# Nanobody design review: a Thiotrichales toxin

The target is a toxin from Thiotrichales.

Target sequence: MPQYSLSPLALEDIKDIWRYGAATWGLVKTEQYGEKLLDAFDFLAENPNAGQPIDHIRVGYKRHSVGSHLIFYRLGMFACVEVIRILHQSMDSERHLQDR

Starting nanobody, numbered sequentially rather than by an antibody scheme: EVQLVESGGGLVQAGDSLRLSCTASGRNLRLYVTAWFRQAPGKEREFVSVIAVLDGSTDYADSVRGRFSISADSAKNTVYLQMNSLKPEDTAVYYCAVQGFYDDDDTPDESSYDHWGQGTQVTVSS

Co-folded model of the target and the binder:
């Protein structure tokens, strides 16, 4: 079974999305959106090269769009997908991913 | 509509094992925190174990640590409690419960959980 992992920051990103959605759209729509995110993680675990490479921002990273967010991930040991951040599409990803 | 159904309870002898199941409908357990609580006759309901399915983290009450193990099968939308080396003191109705949203709650406080199953009886005889 394909596997993925979520970084501590990605977990916090998910909690932030849930809090914002619950306050703004209500729990039902927030759960539906959360399921879109889970489906995207499963999709990336099965298709790890589907995302757009963003080596110019962070070497080895890829990004994948889902809803209003971008999933930033990399391939770890044993080709396991590691989700690093989940940022709203309007955010400055270069600043939030650090491009040193 | 969310519903939680516990199963797997029964009558066993001290030292035996049982596995409880909590299956959810209408709610994807991967997005929630799921816990087991138990209530013995004449006692307050107490925390047993918890799993955050999304990150895989688990915790246990001291009275069951090392004997009980919590796990999840996301494909079946089910959380399990494997209870080994059962003692008469483990006799109780066991309930599964979920938090509506995983936020700042880092304790096994039952007031943080908004949906509960109807419970399954576990009886351990000497």
């Amino acid at each position: 079974m394909p596997q993925y992992s979520l970084s501590p920051l990605a977990l916090e990103d998910i909690k932030d999305i849930w809090r914002y959605g619950a306050a703004t759209w209500g729990l039902v729509k927030t759960e539906q959106y959360g399921e879109k995110l889970l489906d995207a993680f499963d999709f990336l675990a099965e298709n790890p090269n589907a995302g757009q490479p963003i080596d110019h921002i962070r070497v080895g990273y890829k990004r994948h769009s889902v809803g209003s967010h971008l999933i930033f991930y990399r391939l770890g040991m044993f080709a396991c997908v590691e989700v690093i951040r989940i940022l709203h599409q309007s955010m400055d990803s270069e600043r939030h991913l650090q491009d040193r | 509509e969310v519903q939680l159904v516990e199963s797997g309870g029964g009558l066993v002898q001290a030292g035996d094992s049982l596995r409880l199941s909590c299956t959810a409908s209408g709610r994807n357990l991967r997005l929630y925190v799921t816990a087991w609580f138990r209530q013995a006759p004449g006692k307050e309901r107490e925390f047993v174990s918890v799993i955050a399915v999304l990150d895989g983290s688990t915790d246990y009450a001291d009275s069951v640590r090392g004997r009980f193990s919590i796990s999840a099968d996301s494909a079946k939308n089910t959380v399990y409690l494997q209870m080994n080396s059962l003692k008469p003191e483990d006799t109780a109705v066991y309930y599964c419960a979920v938090q509506g949203f995983y936020d700042d709650d880092d304790t096994p406080d039952e007031s943080s959980y908004d949906h509960w199953g109807q419970g399954t009886q576990v009886t351990v005889s000497s």

All structures and binding outcomes here are computed predictions, not laboratory measurements.

## Arg30Leu

Binder Arg30, in CDR1, hydrogen-bonds to target Tyr4, rests against Leu38 and forms a salt bridge with Asp42. Replacing it with leucine is a predicted impairment, so the starting design remains the current lead. Leucine keeps only the contact with target Leu38, which suggests that arginine's charged tip contributes something a hydrocarbon cannot replace.

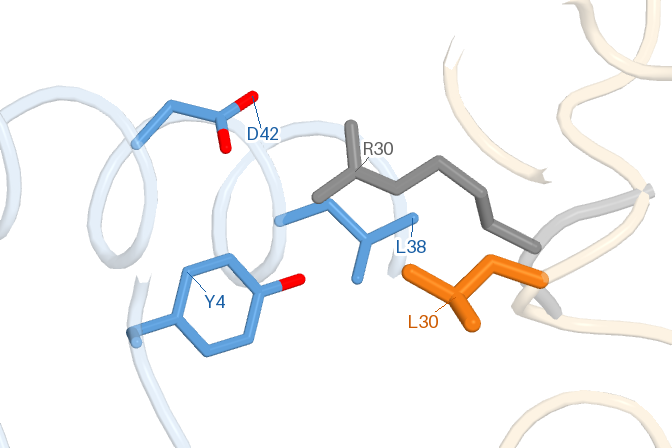
Arg30Leu beside target Tyr4, Leu38 and Asp42, with the old side chain in gray, the new one in orange and target residues in blue. These views use one predicted model apiece and draw its polar contacts as dashes; a bond that most other predictions lack is treated as absent in the text.

## Leu54Ile

Binder Leu54, in CDR2, lies on a hydrophobic patch formed by target Leu6, Leu11 and Ile14. With isoleucine, predicted binding moves neither up nor down, and the current lead stands. The new side chain touches target Leu6 and Leu38, while binder Asp55 loses contact with target Leu11. The patch seems to accept a different shape when size and nonpolar character are preserved.

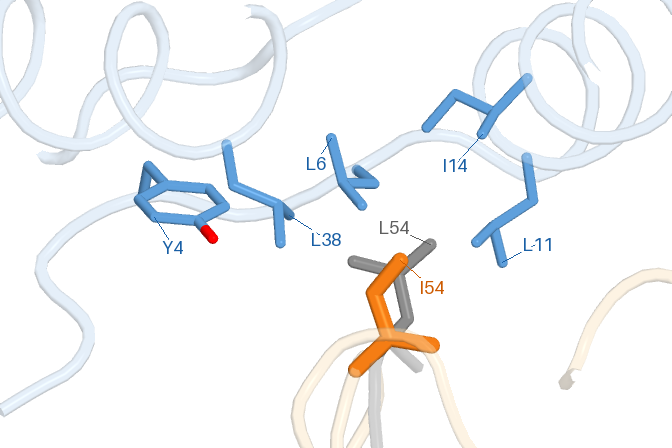
Leu54Ile among target Tyr4, Leu6, Leu11, Ile14 and Leu38.

## Leu31Asp

Binder Leu31, in CDR1, sits against target Trp18, Gly34 and Leu38. Modelling Leu31Asp suggests far poorer binding, and the edit is dropped. The design cannot be placed reliably on the target, so its contacts are unknown. A likely cause is the cost of burying a carboxylate against a largely nonpolar surface with acidic neighbours.

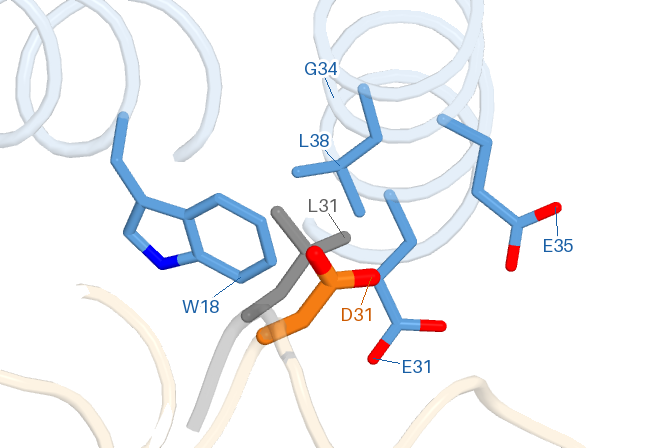
Leu31Asp laid onto the earlier design's pose, with target Trp18, Glu31, Gly34, Glu35 and Leu38.

## Asp55Met

Binder Asp55, in CDR2, touches target Leu11. Asp55Met appears inconsequential for predicted binding and is not kept. Methionine meets the same leucine. Although a nonpolar side chain looks like the better partner, it reaches nothing new, so this position may be too peripheral for its chemistry to matter much.

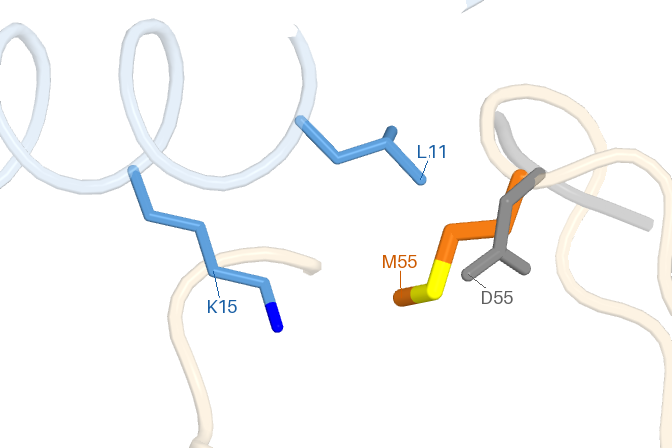
Asp55Met near target Leu11 and Lys15.

## Phe101Ile

Binder Phe101, in CDR3, contacts target Lys15, Trp18 and Arg19. With isoleucine in its place, the binder is expected to hold the target about as before, and the current lead keeps phenylalanine. Isoleucine touches only target Trp18. Nonpolar contact with that indole may be most of what the position supplies in this design.

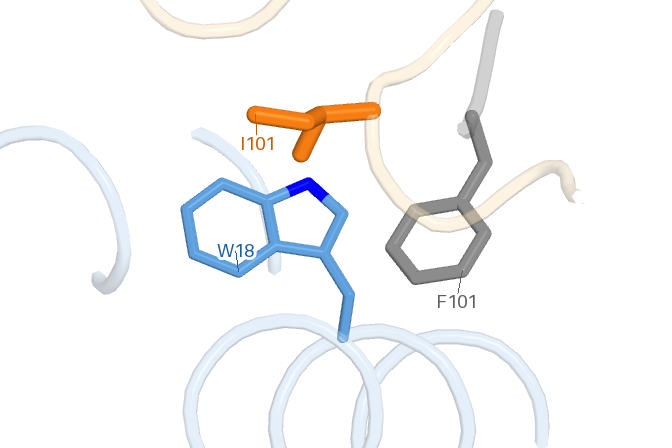
Phe101Ile beside target Trp18, with the old binder laid onto the new pose.

## Leu31Tyr

This edit puts tyrosine where binder Leu31 meets target Trp18, Gly34 and Leu38. Relative to the current lead, the design is predicted to bind worse and is set aside. Tyrosine lies against target Trp18, Glu31, Glu35 and Leu38 and hydrogen-bonds to the Glu35 backbone, while binder Leu54 gains contact with target Leu38. These added contacts do not explain the decline, though accommodating the hydroxyl may cost more than its hydrogen bond returns.

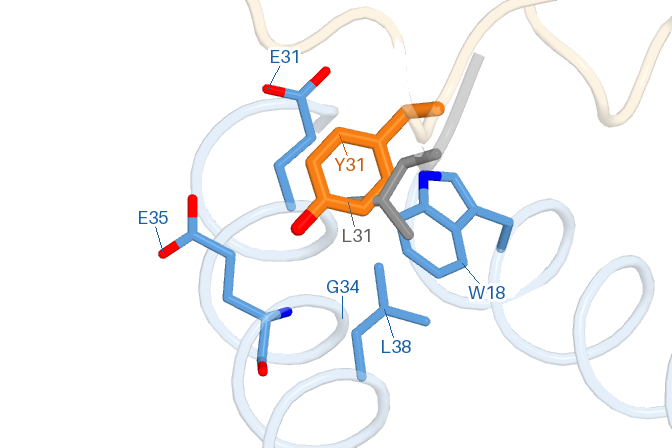
Leu31Tyr with target Trp18, Glu31, Gly34, Glu35 and Leu38.

## Leu31Phe

Phenylalanine now replaces binder Leu31 against target Trp18, Gly34 and Leu38. The prediction is a probable wash, so leucine stays. The ring retains those partners and adds target Glu31 and Glu35, while binder Leu54 loses target Leu11. The site apparently has room for an aromatic ring, which points to the hydroxyl as tyrosine's liability.

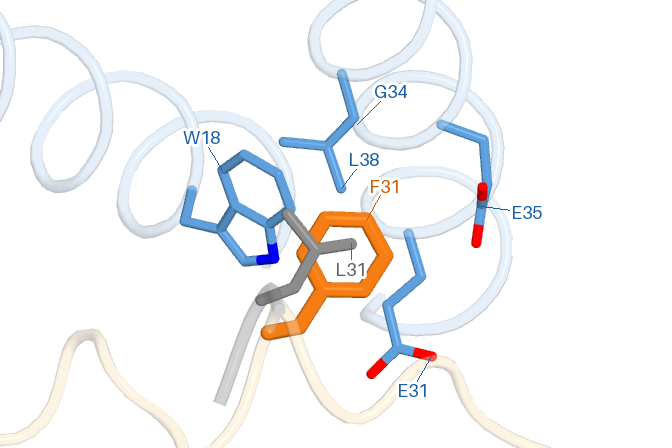
Leu31Phe with target Trp18, Glu31, Gly34, Glu35 and Leu38.

## Leu54Asp

Binder Leu54, in contact with target Leu6, Leu11 and Ile14, becomes aspartate. Modelled binding moves sharply downward from the current lead, and the edit is discarded. No dependable arrangement of the complex emerges. Aspartate is close to leucine in size, so the probable trouble is its charge, which would give up water without finding a partner among these aliphatic side chains.

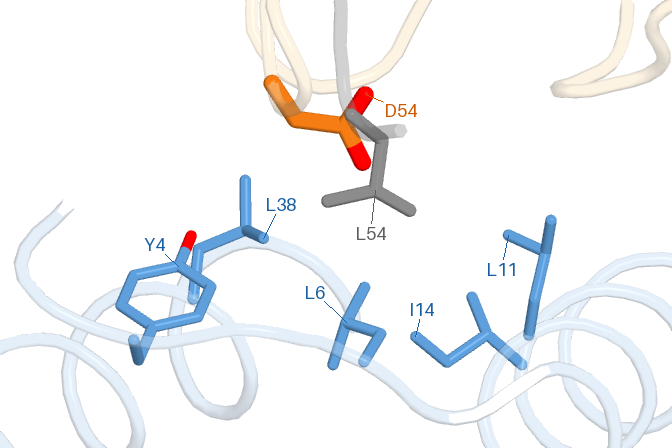
Leu54Asp with target Tyr4, Leu6, Leu11, Ile14 and Leu38.

## Tyr32Asn

Binder Tyr32, in CDR1, leans on target Trp18 and hydrogen-bonds to target Glu31. Modelling Tyr32Asn suggests essentially unchanged binding, and the current lead keeps tyrosine. Asparagine gives up the tryptophan contact but still bonds to the glutamate. In this design, preserving that hydrogen bond appears to be enough.

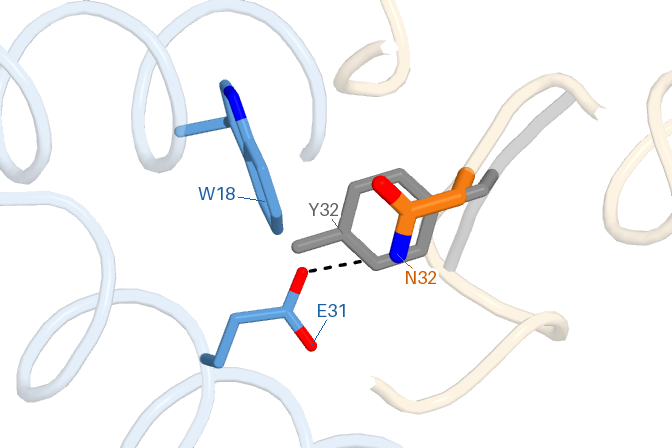
Tyr32Asn beside target Trp18 and Glu31.

## Gly100Pro

Binder Gly100, in CDR3, makes no consistent contact with the target. Gly100Pro appears beneficial to predicted binding, and this design becomes the current lead. Proline has no stable target partner either, although binder Asn28 now touches target Glu35. Contacts at the edited position do not account for the gain. Since glycine is flexible and proline restricts the backbone, the edit may hold CDR3 in a shape suited to binding.

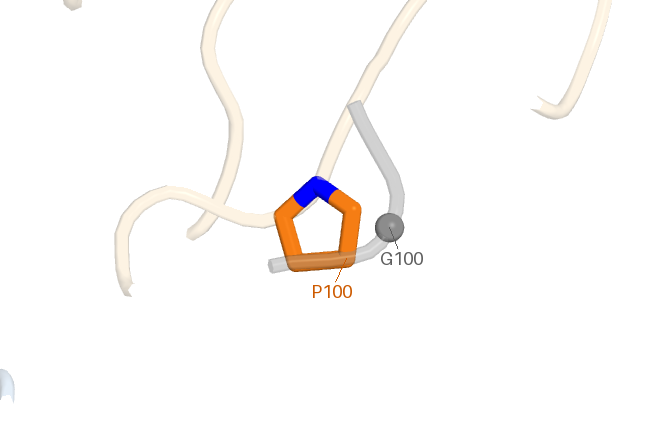
Gly100Pro, with no target residue near enough to be drawn.

## Arg30Leu with Pro100

In the current lead, binder Arg30 still engages target Tyr4, Leu38 and Asp42. Once leucine replaces it, the binder is predicted to hold the target more loosely, so arginine stays. Again only the contact with target Leu38 survives. The hydrogen bond and salt bridge, lost together, seem to matter with or without the proline.

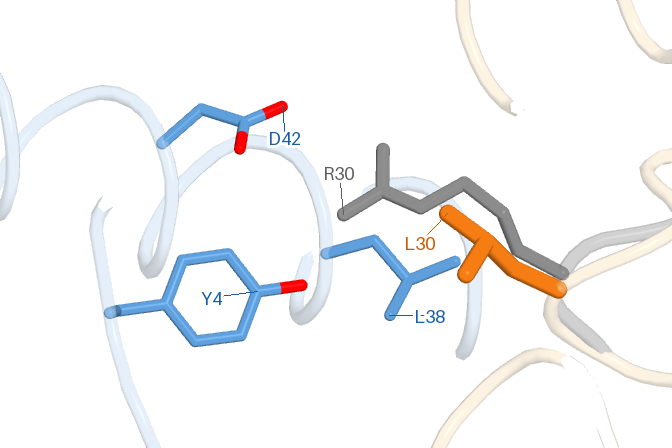
Arg30Leu in the Pro100 design, with target Tyr4, Leu38 and Asp42.

## Arg27Met

Binder Arg27, in CDR1, lies along target Glu31 and forms a salt bridge with it. Arg27Met is predicted to bind about as well as the current lead and is not carried forward. Methionine finds no lasting contact with the target. The salt bridge may be worth little in this design, as is common for ion pairs exposed to water.

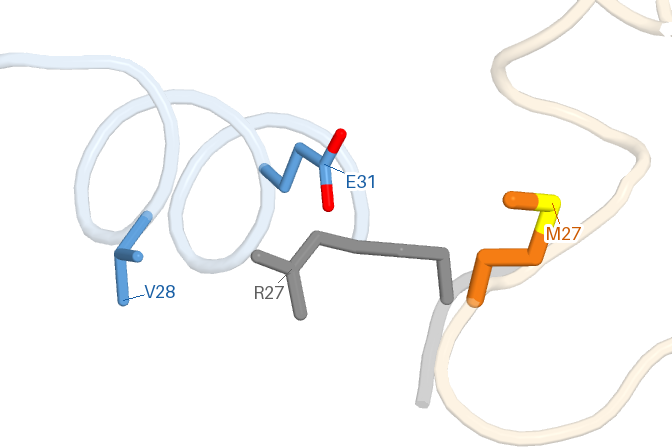
Arg27Met near target Val28 and Glu31.

## Asn28Lys

Binder Asn28, in CDR1, touches target Glu35. Replacing it with lysine is a large predicted improvement, and the current lead now carries both Lys28 and Pro100. Lysine runs alongside target Leu38 and forms a salt bridge with Asp39, while its backbone hydrogen-bonds to target Glu35. Length and charge probably work together: the methylene chain suits the leucine, and the amine reaches an acidic residue that asparagine does not engage.

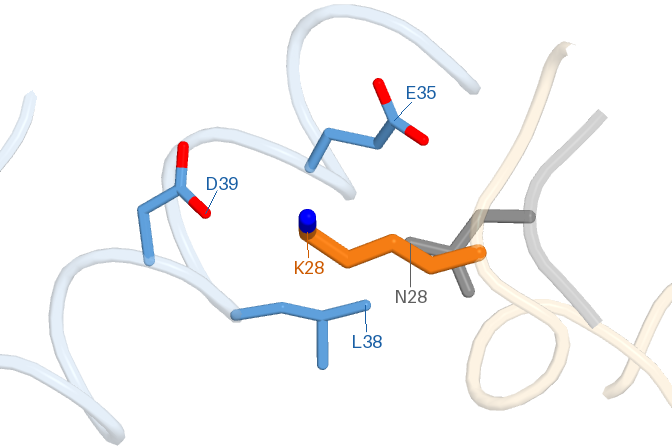
Asn28Lys beside target Glu35, Leu38 and Asp39.

## Tyr102Lys

In the current lead, binder Tyr102 in CDR3 spreads over target Lys15, Trp18, Arg19 and Ala22, and its backbone hydrogen-bonds to Arg19. With lysine, predicted binding moves downward, so tyrosine stays. The new side chain touches only target Trp18, although binder Lys28 gains packing and a salt bridge with target Glu35. Losing the ring's broad coverage probably hurts, and a positive charge may sit poorly near target Lys15 and Arg19.

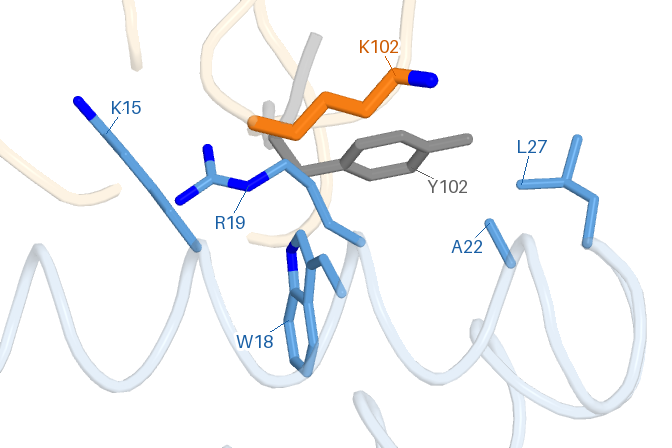
Tyr102Lys with target Lys15, Trp18, Arg19, Ala22 and Leu27.

## Pro100Trp

Binder Pro100 only grazes target Leu27. Modelling Pro100Trp suggests poorer binding, and proline is retained. Tryptophan reaches target Trp18, Leu27, Thr30 and Glu31, and binder Lys28 adds packing and a salt bridge with target Glu35. However, binder Leu31 loses target Glu31, and binder Tyr102 loses its backbone hydrogen bond to target Arg19. Loop shape plausibly matters more at this position than added contact surface.

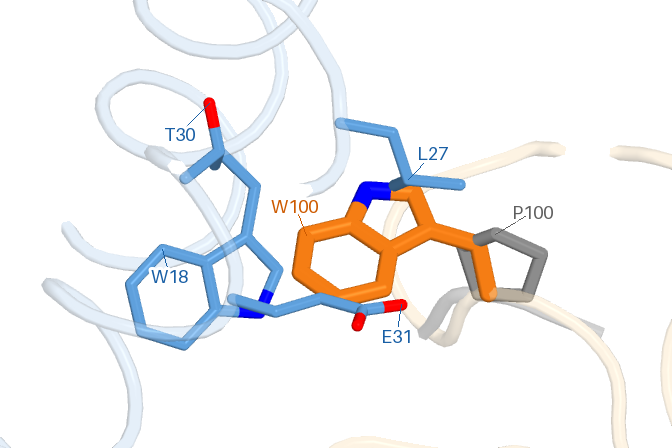
Pro100Trp with target Trp18, Leu27, Thr30 and Glu31.

## Arg27Tyr

Binder Arg27 now rests against target Glu31 and Glu35, keeping its salt bridge to Glu31. Arg27Tyr appears strongly detrimental to predicted binding and is dropped. Tyrosine merely brushes target Glu35. The neighbours suffer too: binder Lys28 loses its backbone hydrogen bond to target Glu35, binder Leu31 loses contact with that residue, and binder Tyr32 no longer lies against target Glu31. Since methionine is tolerated in an earlier lead, lost charge may be only part of the cause, with the bulky ring also unsettling CDR1.

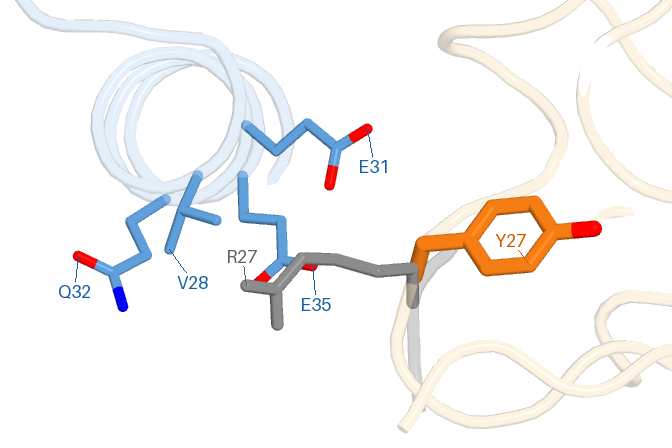
Arg27Tyr near target Val28, Glu31, Gln32 and Glu35.

## Leu31Val

In the current lead, binder Leu31 contacts target Trp18, Glu31, Gly34, Glu35 and Leu38. With valine there, the binder is expected to bind far more loosely, and leucine stays. Valine reaches only target Trp18 and Glu35. Binder Lys28 also loses target Leu38, and binder Leu54 loses target Ile14. Nonpolar character alone seems insufficient, as the shorter, beta-branched side chain probably leaves the site underfilled.

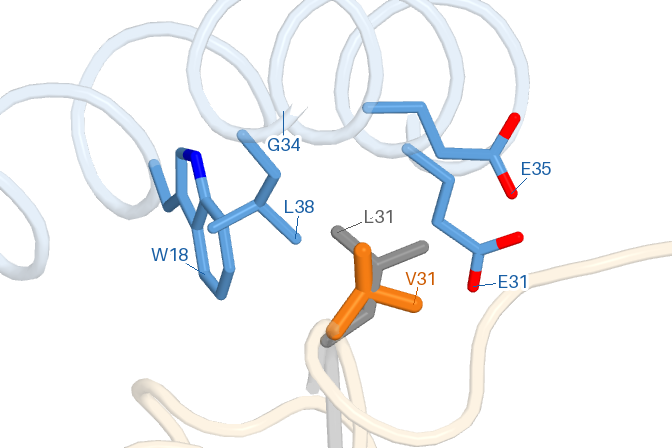
Leu31Val with target Trp18, Glu31, Gly34, Glu35 and Leu38.

## Tyr32Asn with Lys28 and Pro100

Binder Tyr32 now both lies against target Glu31 and hydrogen-bonds to it. Relative to the current lead, Tyr32Asn is predicted to bind far worse and is not kept. Asparagine makes only glancing contact with the glutamate. Binder Lys28 gains packing against target Glu35 but loses its backbone hydrogen bond there and its salt bridge to target Asp39. The same edit is neutral in the starting design, so tyrosine may now support the CDR1 placement on which Lys28 depends.

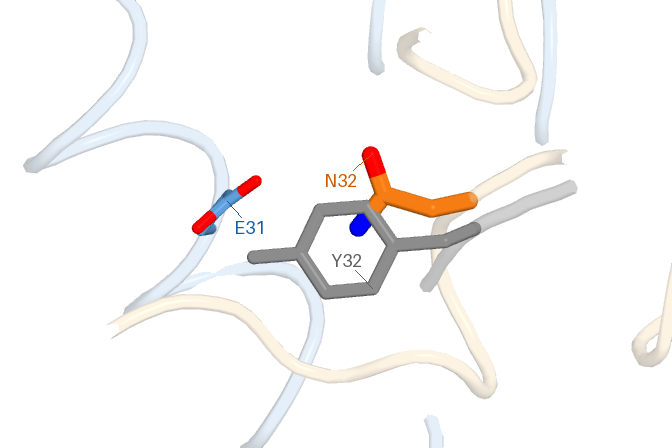
Tyr32Asn in the design carrying Lys28 and Pro100, beside target Glu31.

## Leu54Glu

Binder Leu54 contacts target Leu6, Leu11, Ile14 and Trp18 in the current lead. Replacing it with glutamate is a large predicted impairment, so leucine stays. Glutamate hydrogen-bonds to target Tyr4 but keeps only Leu6 from the hydrophobic patch. Binder Asp55 loses target Leu11 and binder Phe101 loses target Lys15 and Trp18, while binder Pro100 gains contact with that tryptophan. As with aspartate, charge on a nonpolar surface is the likely problem, and the new hydrogen bond does not appear to compensate.

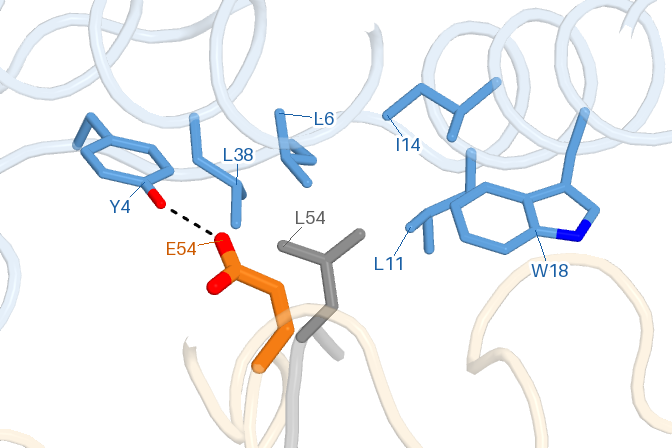
Leu54Glu with target Tyr4, Leu6, Leu11, Ile14, Trp18 and Leu38.

## Asn28Lys and Gly100Pro together

The best design overall carries Asn28Lys and Gly100Pro. It is predicted to bind far better than the starting nanobody, and its interface is modelled with confidence.

Final sequence: EVQLVESGGGLVQAGDSLRLSCTASGRKLRLYVTAWFRQAPGKEREFVSVIAVLDGSTDYADSVRGRFSISADSAKNTVYLQMNSLKPEDTAVYYCAVQPFYDDDDTPDESSYDHWGQGTQVTVSS

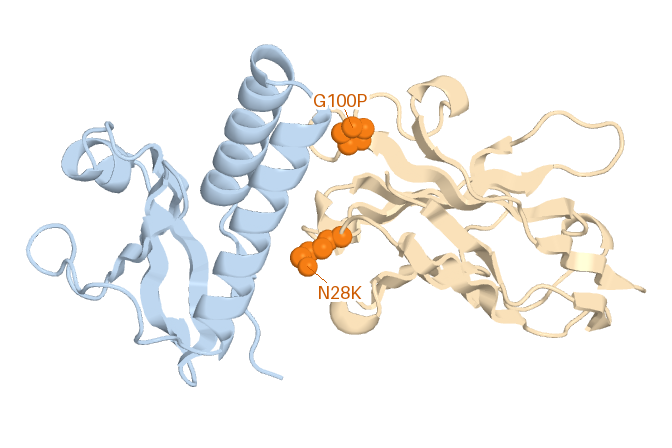
The whole final complex, with the target in pale blue, the binder in pale orange and the side chains that differ from the start as orange spheres.

## What this target wants from a binder

The predictions favor a hydrophobic centre built on binder positions 31 and 54. Position 31 needs a nonpolar side chain large enough to span target Trp18, Gly34 and Leu38. Leucine or phenylalanine serves, whereas tyrosine fares worse and valine and aspartate far worse. Position 54 suits leucine or isoleucine on the patch around target Leu6, and acidic residues there are strongly disfavored.

Beside that centre, the predictions favor long, positively charged CDR1 side chains facing the target's acidic helix, with binder Lys28 reaching target Asp39 and binder Arg30 reaching target Asp42 and Tyr4. Leucine is a poor substitute at position 30. Binder Arg27 and Tyr32, both engaging target Glu31, are best retained alongside Lys28, since Arg27Tyr and Tyr32Asn each carry a large predicted cost there. Tolerance seen in one lead may not transfer to the next.

In CDR3, the predictions favor proline at position 100 over glycine or tryptophan, probably for its effect on loop shape. They also favor tyrosine over lysine at position 102, where the target presents Trp18 between the basic Lys15 and Arg19. Binder positions 55 and 101 look more permissive, though each has only been edited once, in the starting design. Extra bulk that merely adds contacts brings no predicted gain, and the edits most worth avoiding are those that put acidic groups in the hydrophobic centre, underfill it or disturb the CDR1 contacts around Lys28.